# Fitting a nanobody to an EthD domain

How can one binder satisfy acidic side chains, greasy surfaces and a strand's polar backbone at once? That is the problem posed by this site on a bacterial EthD domain-containing protein.

Target sequence: MHIAILVRRLREGMGYEDFVKAWYPDKGFGFASGRGPIVATSVADPREIVTVALFELKPGEEMDAAMERIAEQEAVRHDRIEQVIESTSLRGLYEANEEFDFASDESVAAGRPDYVERS

Starting nanobody: EVQLVESGGGLVQPGGSLRLSCAASGRTISTYDVGWFRQAPGQEREFVALIRFSGGRTDYSDSAKGRFTISRDNAKNTVYLQMNSLKPEDTGVYFCAARSWINDQFVYWGQGTQVTVSS

In silico complex, binder last:
């Protein structure tokens, strides 16, 4: 499972809907599975937008090959996005290791890894 | 997976010009952002110029603006740095580097080419 995170700043006068119109892809990316992307606006700054996507590559496909496969459609989409944003402050690709649940005492206790001591 | 080899460095007098080349192999460079960096002895590596994978977009350091031009030729799988009006302060080892269009970190680096500006 991989995570793509981008943090962008909208140009003055642009809003959430302007971003989504530019950012929405014409077609899917051909991943084996995925969650999101989630699009979020900063609680402190309405011009800051975060996108977070989780995805799995198809069996046997390497990341560089996958990024090359979708690059042409992404070039068109990124050119549209550039019209509504003034900067990108984070653009990262991460390998997901583990997902935890800290919502309750029960989920913390049930999900505690063996290498983490109880207190 | 991407190998980068710089060439075109040398000794030049102040006010002179050089054209650096960054030849890529292993994968097409057309889907990568490519940058030039330089390092003088005893100093940290510094950003010089960037060309993005799409839209013809480029960025330059303050010291490079107006004097240096980055360009790409995807058919030759090569990126160039045209350096004009060279100054002794431009002396250093010049590296090209590439990053995936989805990642801000440069992960592929050449070995560098020496540029010396001296009378």
């Amino acid at each position: 499972m991989h995570i793509a995170i981008l943090v962008r700043r909208l140009r003055e006068g642009m809003g959430y809907e302007d971003f989504v119109k530019a950012w929405y892809p014409d077609k899917g990316f051909g991943f084996a599975s995925g969650r999101g992307p989630i699009v979020a606006t900063s609680v402190a700054d309405p011009r800051e937008i975060v996108t977070v996507a989780l995805f799995e590559l198809k069996p046997g496909e390497e990341m560089d090959a996958a990024m090359e496969r979708i690059a042409e459609q992404e070039a068109v989409r990124h050119d549209r996005i550039e019209q509504v944003i003034e900067s990108t402050s984070l653009r990262g690709l991460y390998e997901a290791n583990e997902e935890f649940d800290f919502a309750s005492d029960e989920s913390v206790a049930a999900g505690r890894p063996d290498y983490v001591e109880r207190s | 997976e991407v190998q980068l080899v710089e060439s075109g460095g040398g000794l030049v007098q102040p006010g002179g010009s050089l054209r650096l080349s960054c030849a890529a192999s292993g994968r097409t460079i057309s889907t990568y952002d490519v940058g030039w960096f330089r390092q003088a002895p005893g100093q940290e590596r510094e950003f010089v110029a960037l060309i993005r994978f799409s839209g013809g977009r480029t960025d330059y350091s303050d010291s490079a603006k107006g004097r240096f031009t980055i360009s790409r030729d995807n058919a030759k799988n090569t990126v160039y740095l045209q350096m004009n009006s060279l100054k002794p302060e431009d002396t250093g080892v010049y590296f090209c580097a590439a990053r995936s269009w989805i990642n801000d970190q440069f992960v592929y680096w050449g070995q560098g080419t020496q540029v010396t500006v001296s009378s």

All structures and binding outcomes here are computed predictions, not measurements. Numbering runs sequentially along each chain, and residues belong to the binder unless marked as the target's. Each round modifies the current lead, initially the starting nanobody, and is compared with it.

## Round 1

Q: Y32 grazes target D64, while R57 forms a salt bridge with target D79 and rests against target E82. What is the expected effect of Y32W/R57V on binding?

A: It is expected to diminish binding greatly, and is discarded. No reliable pose emerges. Losing a positive charge beside two acids may hurt, but so may the bulkier ring.

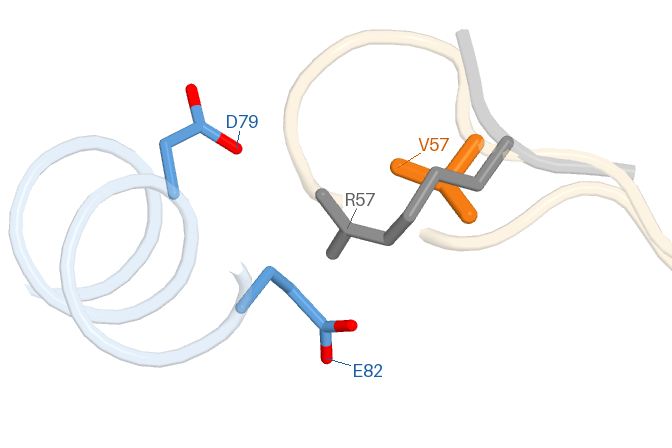
R57V beside target D79 and E82, with the old side chain gray, the new one orange and target residues blue. Dashes in these pictures mark polar contacts in a single prediction; a bond that most other predictions lack is treated as absent in the text.

## Round 2

Q: Consider R27Y/F53L/G55R/Y108I. R27 contacts target D64, A65 and E68, and F53 lies against target A75 and H78. G55 skims target D79, and Y108 hydrogen-bonds to target D64. Does this set raise, lower or preserve binding?

A: It lowers predicted binding sharply, so the lead stands. Without a dependable model of the complex, blame cannot be divided among the four mutations.

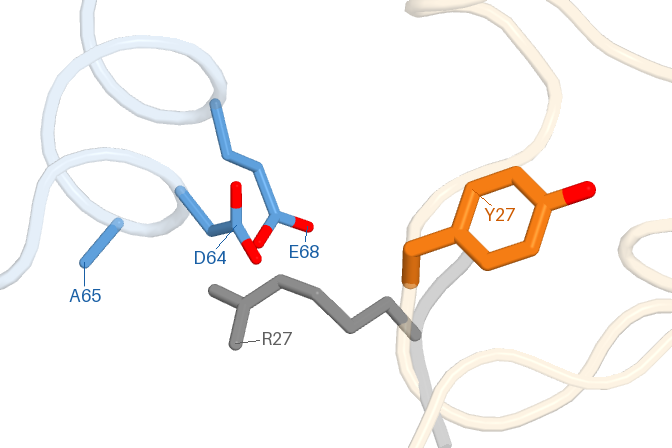
R27Y with target D64, A65 and E68.

## Round 3

Q: In CDR3, I102 nestles against target M67 and L93, while N103 brushes target R91, G92 and L93. What would you expect I102V/N103E to do to binding strength?

A: Probably weaken it greatly, the prediction says, and the pair is set aside. The pose is uncertain. A shorter side chain at 102 may leave this version of the loop with too little hydrophobic contact.

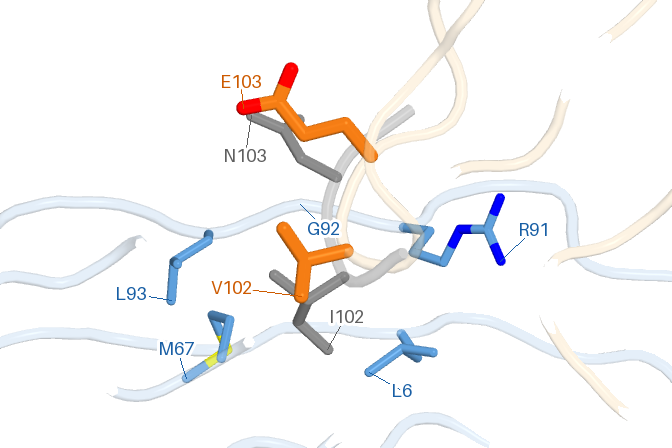
I102V/N103E with target L6, M67, R91, G92 and L93.

## Round 4

Q: Y32 lightly touches target D64, and Y108 hydrogen-bonds to it. What effect is expected from Y32N/Y108V?

A: The pair is expected to diminish binding and is dropped. Neither new residue keeps steady contact with the target, plausibly because both lack tyrosine's reach.

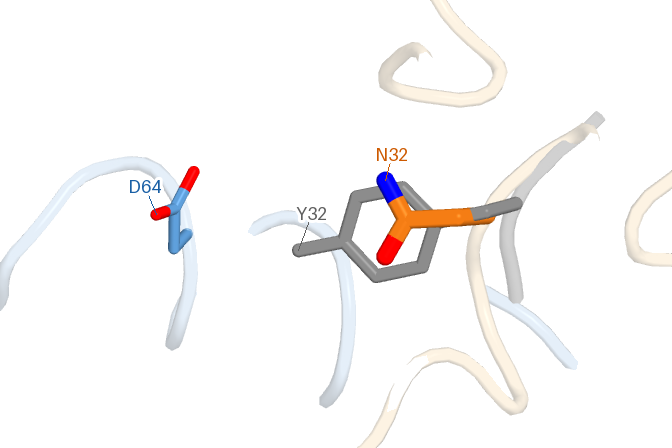
Y32N near target D64.

## Round 5

Q: Consider N103E alone, where asparagine skims target R91, G92 and L93. Does it raise, lower or preserve binding?

A: It roughly preserves predicted binding, and the lead is unchanged. The backbones of E103, I102 and G55 gain hydrogen bonds to target R91, G92 and D79, respectively, without evident benefit. This suggests that the loss in round 3 involves I102V.

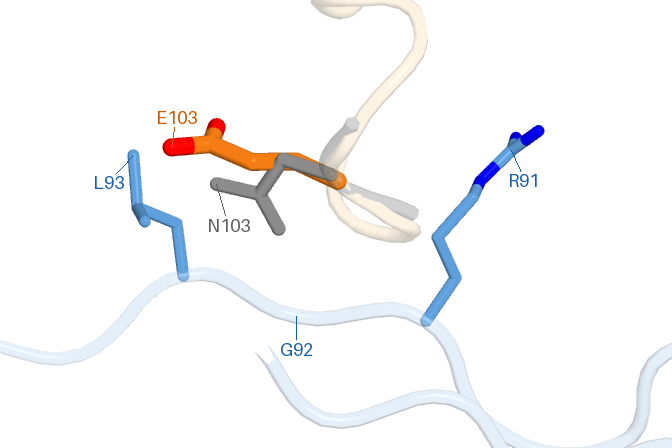
N103E alongside target R91, G92 and L93.

## Round 6

Q: S100 grazes target M67, I102 contacts target M67 and L93, N103 brushes the target strand, and Q105 has no lasting contact. What might S100Y/I102V/N103E/Q105E do to binding?

A: It is predicted to strengthen it, and this variant becomes the current lead. Y100 spreads over target M63, D64, M67 and L93. V102 meets target L6 and L93 and pairs backbones with target G92, while E103 hydrogen-bonds to target L93's backbone. T28 gains hydrogen bonds to target E68, though W101 loses those to target M67 and R91.

The mutations from round 3 are present again, so S100Y, Q105E or both make the difference. Tyrosine is the likelier cause: its ring covers hydrophobic surface, whereas E105 makes no steady contact.

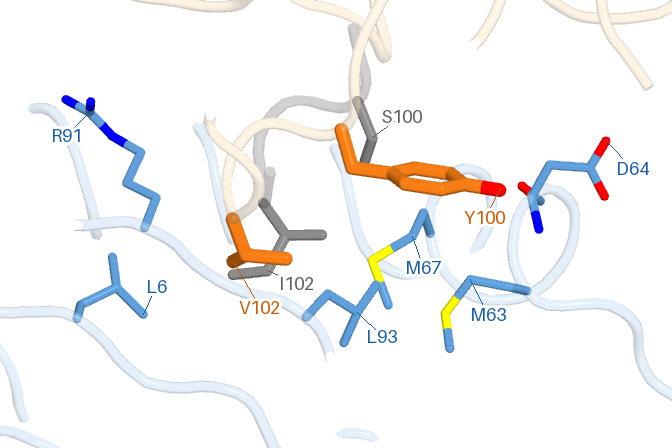
S100Y/I102V among target L6, M63, D64, M67, R91 and L93.

## Round 7

Q: T28 hydrogen-bonds to target E68 through both backbone and side chain. What is the expected effect of T28V?

A: Essentially none is expected, and T28 stays. Valine rests against target E68, so packing by a similarly shaped side chain may offset the lost bonds.

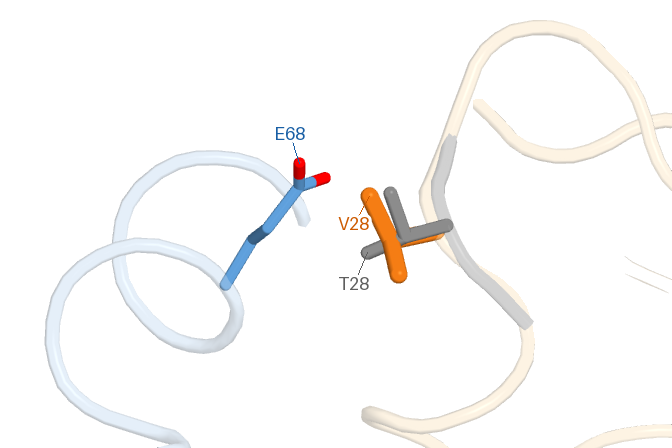
T28V next to target E68.

## Round 8

Q: Consider T28K/Y100S. T28 bonds to target E68, and Y100 covers target M63, D64, M67 and L93. Is binding raised, lowered or preserved?

A: Predicted binding falls steeply, with no credible pose, and the lead holds. As in round 3, V102 may depend on a ring at 100, although lysine could also contribute to the loss.

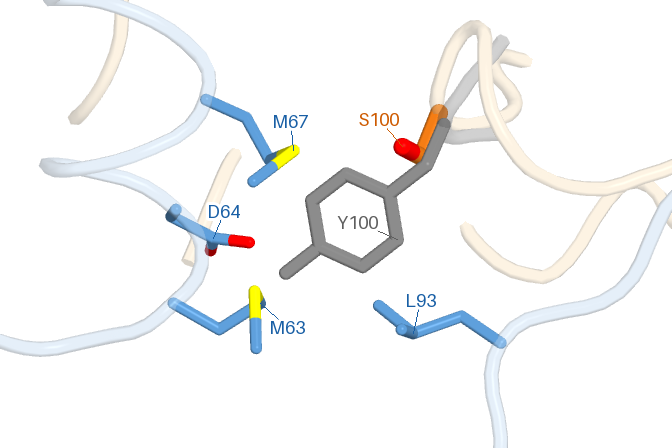
Y100S with target M63, D64, M67 and L93.

## Round 9

Q: Y32 makes only glancing contact with target D64. What would Y32G do to binding, if anything?

A: Probably weaken it severely, according to the model, so Y32 remains. The binder cannot be placed reliably. So faint a contact does not explain this; perhaps the ring supports the loops and glycine loosens them.

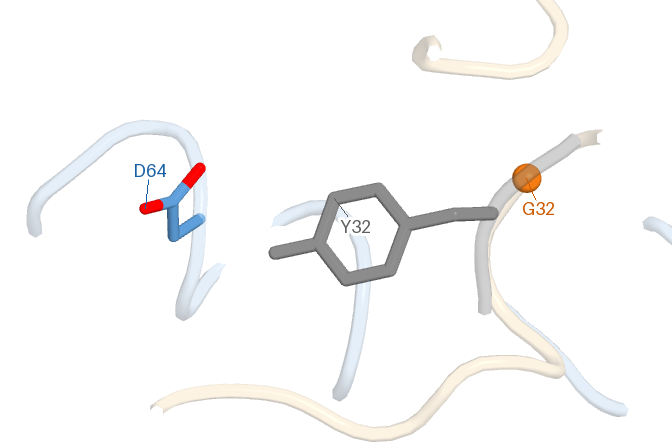
Y32G near target D64.

## Round 10

Q: S54 touches target A75 and hydrogen-bonds to target D79, while V107 has no consistent target contact. What effect is expected from S54N/V107L?

A: The pair is expected to enhance binding and joins the current lead. N54 keeps serine's contacts, L107 still has no steady partner, and R52 gains a salt bridge to target E82. A subtle adjustment of CDR2 may be responsible, but neither mutation is tested alone.

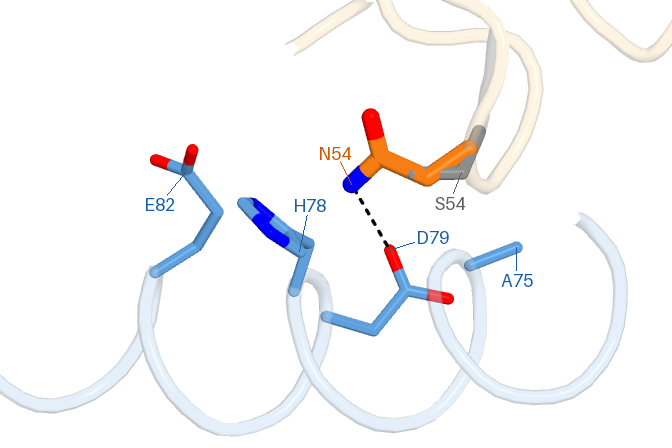
S54N facing target A75, H78, D79 and E82.

## Round 11

Q: Consider N54S/V102F/E103L/D104N. N54 contacts target A75 and D79. V102, E103 and D104 hydrogen-bond along the target strand, with V102 also touching target L6 and L93, and D104 salt-bridging target R91. Does binding rise, fall or hold?

A: It falls heavily in the prediction, and the set is rejected. S54 keeps its contacts, but F102 trades target L6 for target M67, L103 only packs, and N104 retains just the backbone pairing. Salt bridges to target R91 and E82 disappear. Poorer charge pairing and an altered fit at 102 could both matter.

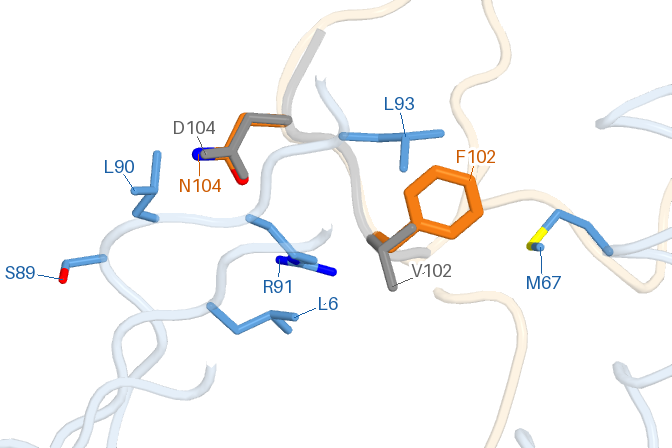
V102F/D104N with target L6, M67, S89, L90, R91 and L93.

## Round 12

Q: T31, in CDR1, sits against target M67 and E68. What would you expect of T31N?

A: Weaker binding is predicted, so T31 stays. N31 contacts target A71 instead. Threonine's methyl group probably suits the methionine better than a polar amide does.

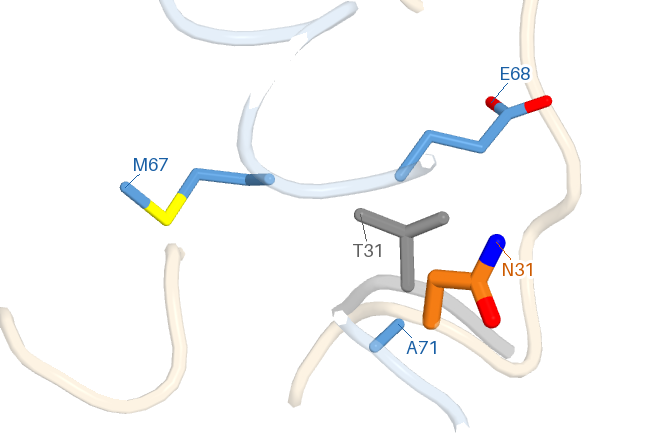
T31N beside target M67, E68 and A71.

## Round 13

Q: S30 has no stable target contact, while N54 touches target A75 and hydrogen-bonds to target D79. What is the expected effect of S30D/N54I?

A: It is expected to diminish binding greatly and is not kept. No trustworthy pose results. Isoleucine's side chain cannot hydrogen-bond, and aspartate adds negative charge toward an acidic target; either might be costly.

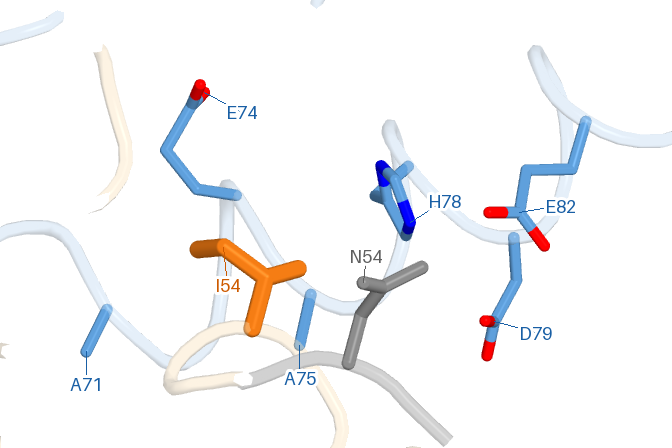
N54I with target A71, E74, A75, H78, D79 and E82.

## Round 14

Q: Consider R27P/F53S/V102A/Y108F. R27 contacts target D64, A65 and E68; F53 covers target E74, A75 and H78; V102 meets target L6 and L93; and Y108 grazes target D64. Does the set raise, lower or preserve binding?

A: It lowers predicted binding drastically, leaving the lead in place. The pose is unresolved, but stripping packing surface from all three loops is a plausible cause.

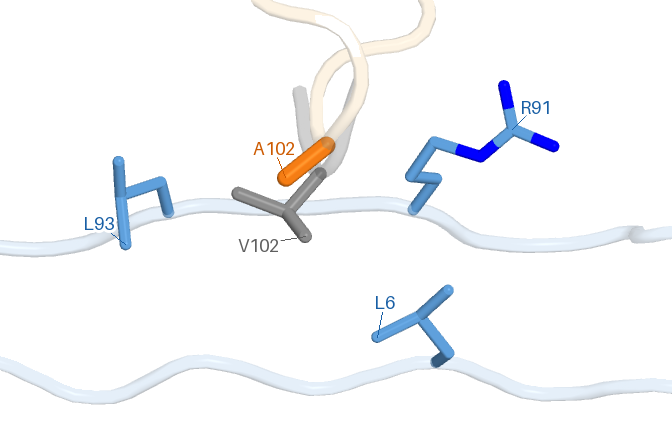
V102A near target L6, R91 and L93.

## Round 15

Q: S30 lacks a regular target partner, and F53 lies across target E74, A75 and H78. What might S30V/F53V do to binding?

A: Probably weaken it greatly, by the model's estimate, and neither mutation is retained. No convincing complex forms. Valine may be too short to replace the ring along the helix, though S30V cannot be excluded.

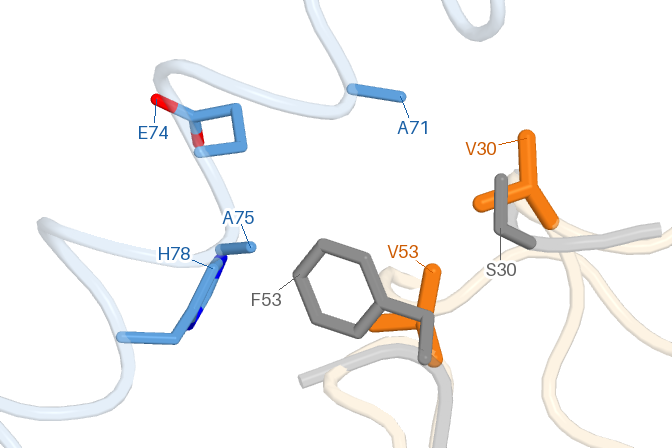
S30V/F53V with target A71, E74, A75 and H78.

## Round 16

Q: R27 lies along target D64, A65 and E68, forming a salt bridge with the aspartate. What effect is expected from R27Y alone?

A: It is expected to enhance binding and enters the current lead. Y27 covers the same residues without the salt bridge. Y32, Y100 and Y108 gain hydrogen bonds to target D64, while earlier bonds to it from E1 and Y100 disappear. The ring may help the other tyrosines settle around this acid. Its companions in round 2, or that earlier background, apparently mask the benefit.

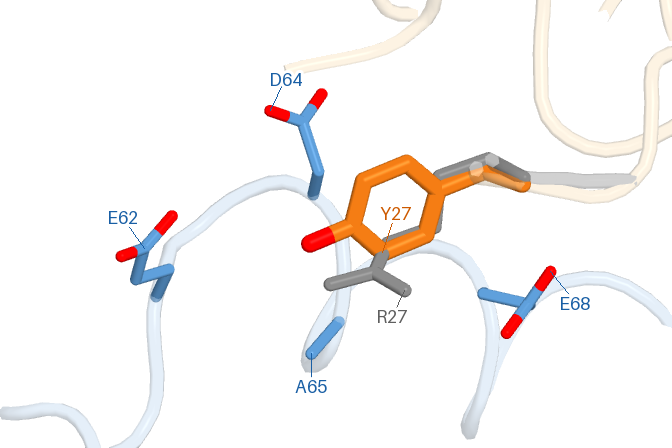
R27Y beside target E62, D64, A65 and E68.

## Round 17

Q: F53 rests on target E74, A75 and H78. V102 contacts target L6 and L93 and pairs backbones with target G92 and L93. Does F53G/V102N raise, lower or preserve binding?

A: It lowers predicted binding sharply and is discarded. No pose is well supported. Removing a ring and placing an amide among leucines could each undermine packing.

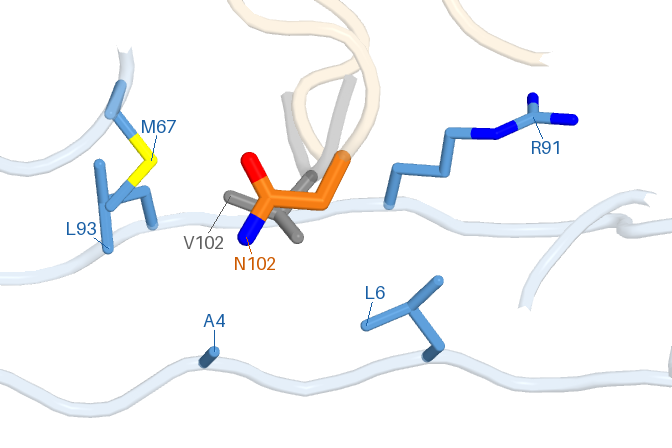
V102N laid onto the current lead's pose, with target A4, L6, M67, R91 and L93.

## What the predictions favor

The best design carries R27Y/S54N/S100Y/I102V/N103E/Q105E/V107L. Its interface is confidently modelled, and it is predicted to bind far better than the start.

Final sequence: EVQLVESGGGLVQPGGSLRLSCAASGYTISTYDVGWFRQAPGQEREFVALIRFNGGRTDYSDSAKGRFTISRDNAKNTVYLQMNSLKPEDTGVYFCAARYWVEDEFLYWGQGTQVTVSS

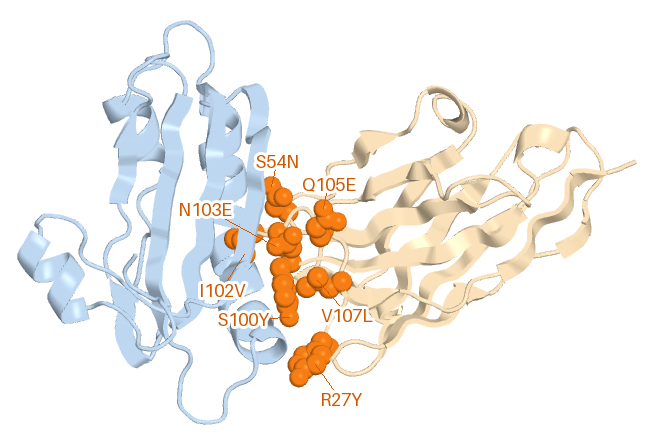
The final complex, with the target pale blue, the binder pale orange and side chains that differ from the start as orange spheres.

Along the target's helical surface, the predictions favor aromatic side chains: Y27, F53, Y100 and W101, with T31 packing beside target M67. Of those rings, only Y27 is tested alone, and W101 is never varied. The target's acids take polar partners, with Y32, Y100 and Y108 bonding to target D64, and N54 and R57 engaging target D79 and E82.

Along the target strand, the favored arrangement combines hydrogen bonds to the backbone, a compact hydrophobic residue at 102 and an acid at 104 opposite target R91.

Position 28 tolerates valine, but the predictions argue against glycine at 32 and asparagine at 31. Less directly, the combined mutations warn against removing the ring at 53, making 54 or 57 hydrophobic, neutralizing 104, or using V102 without Y100.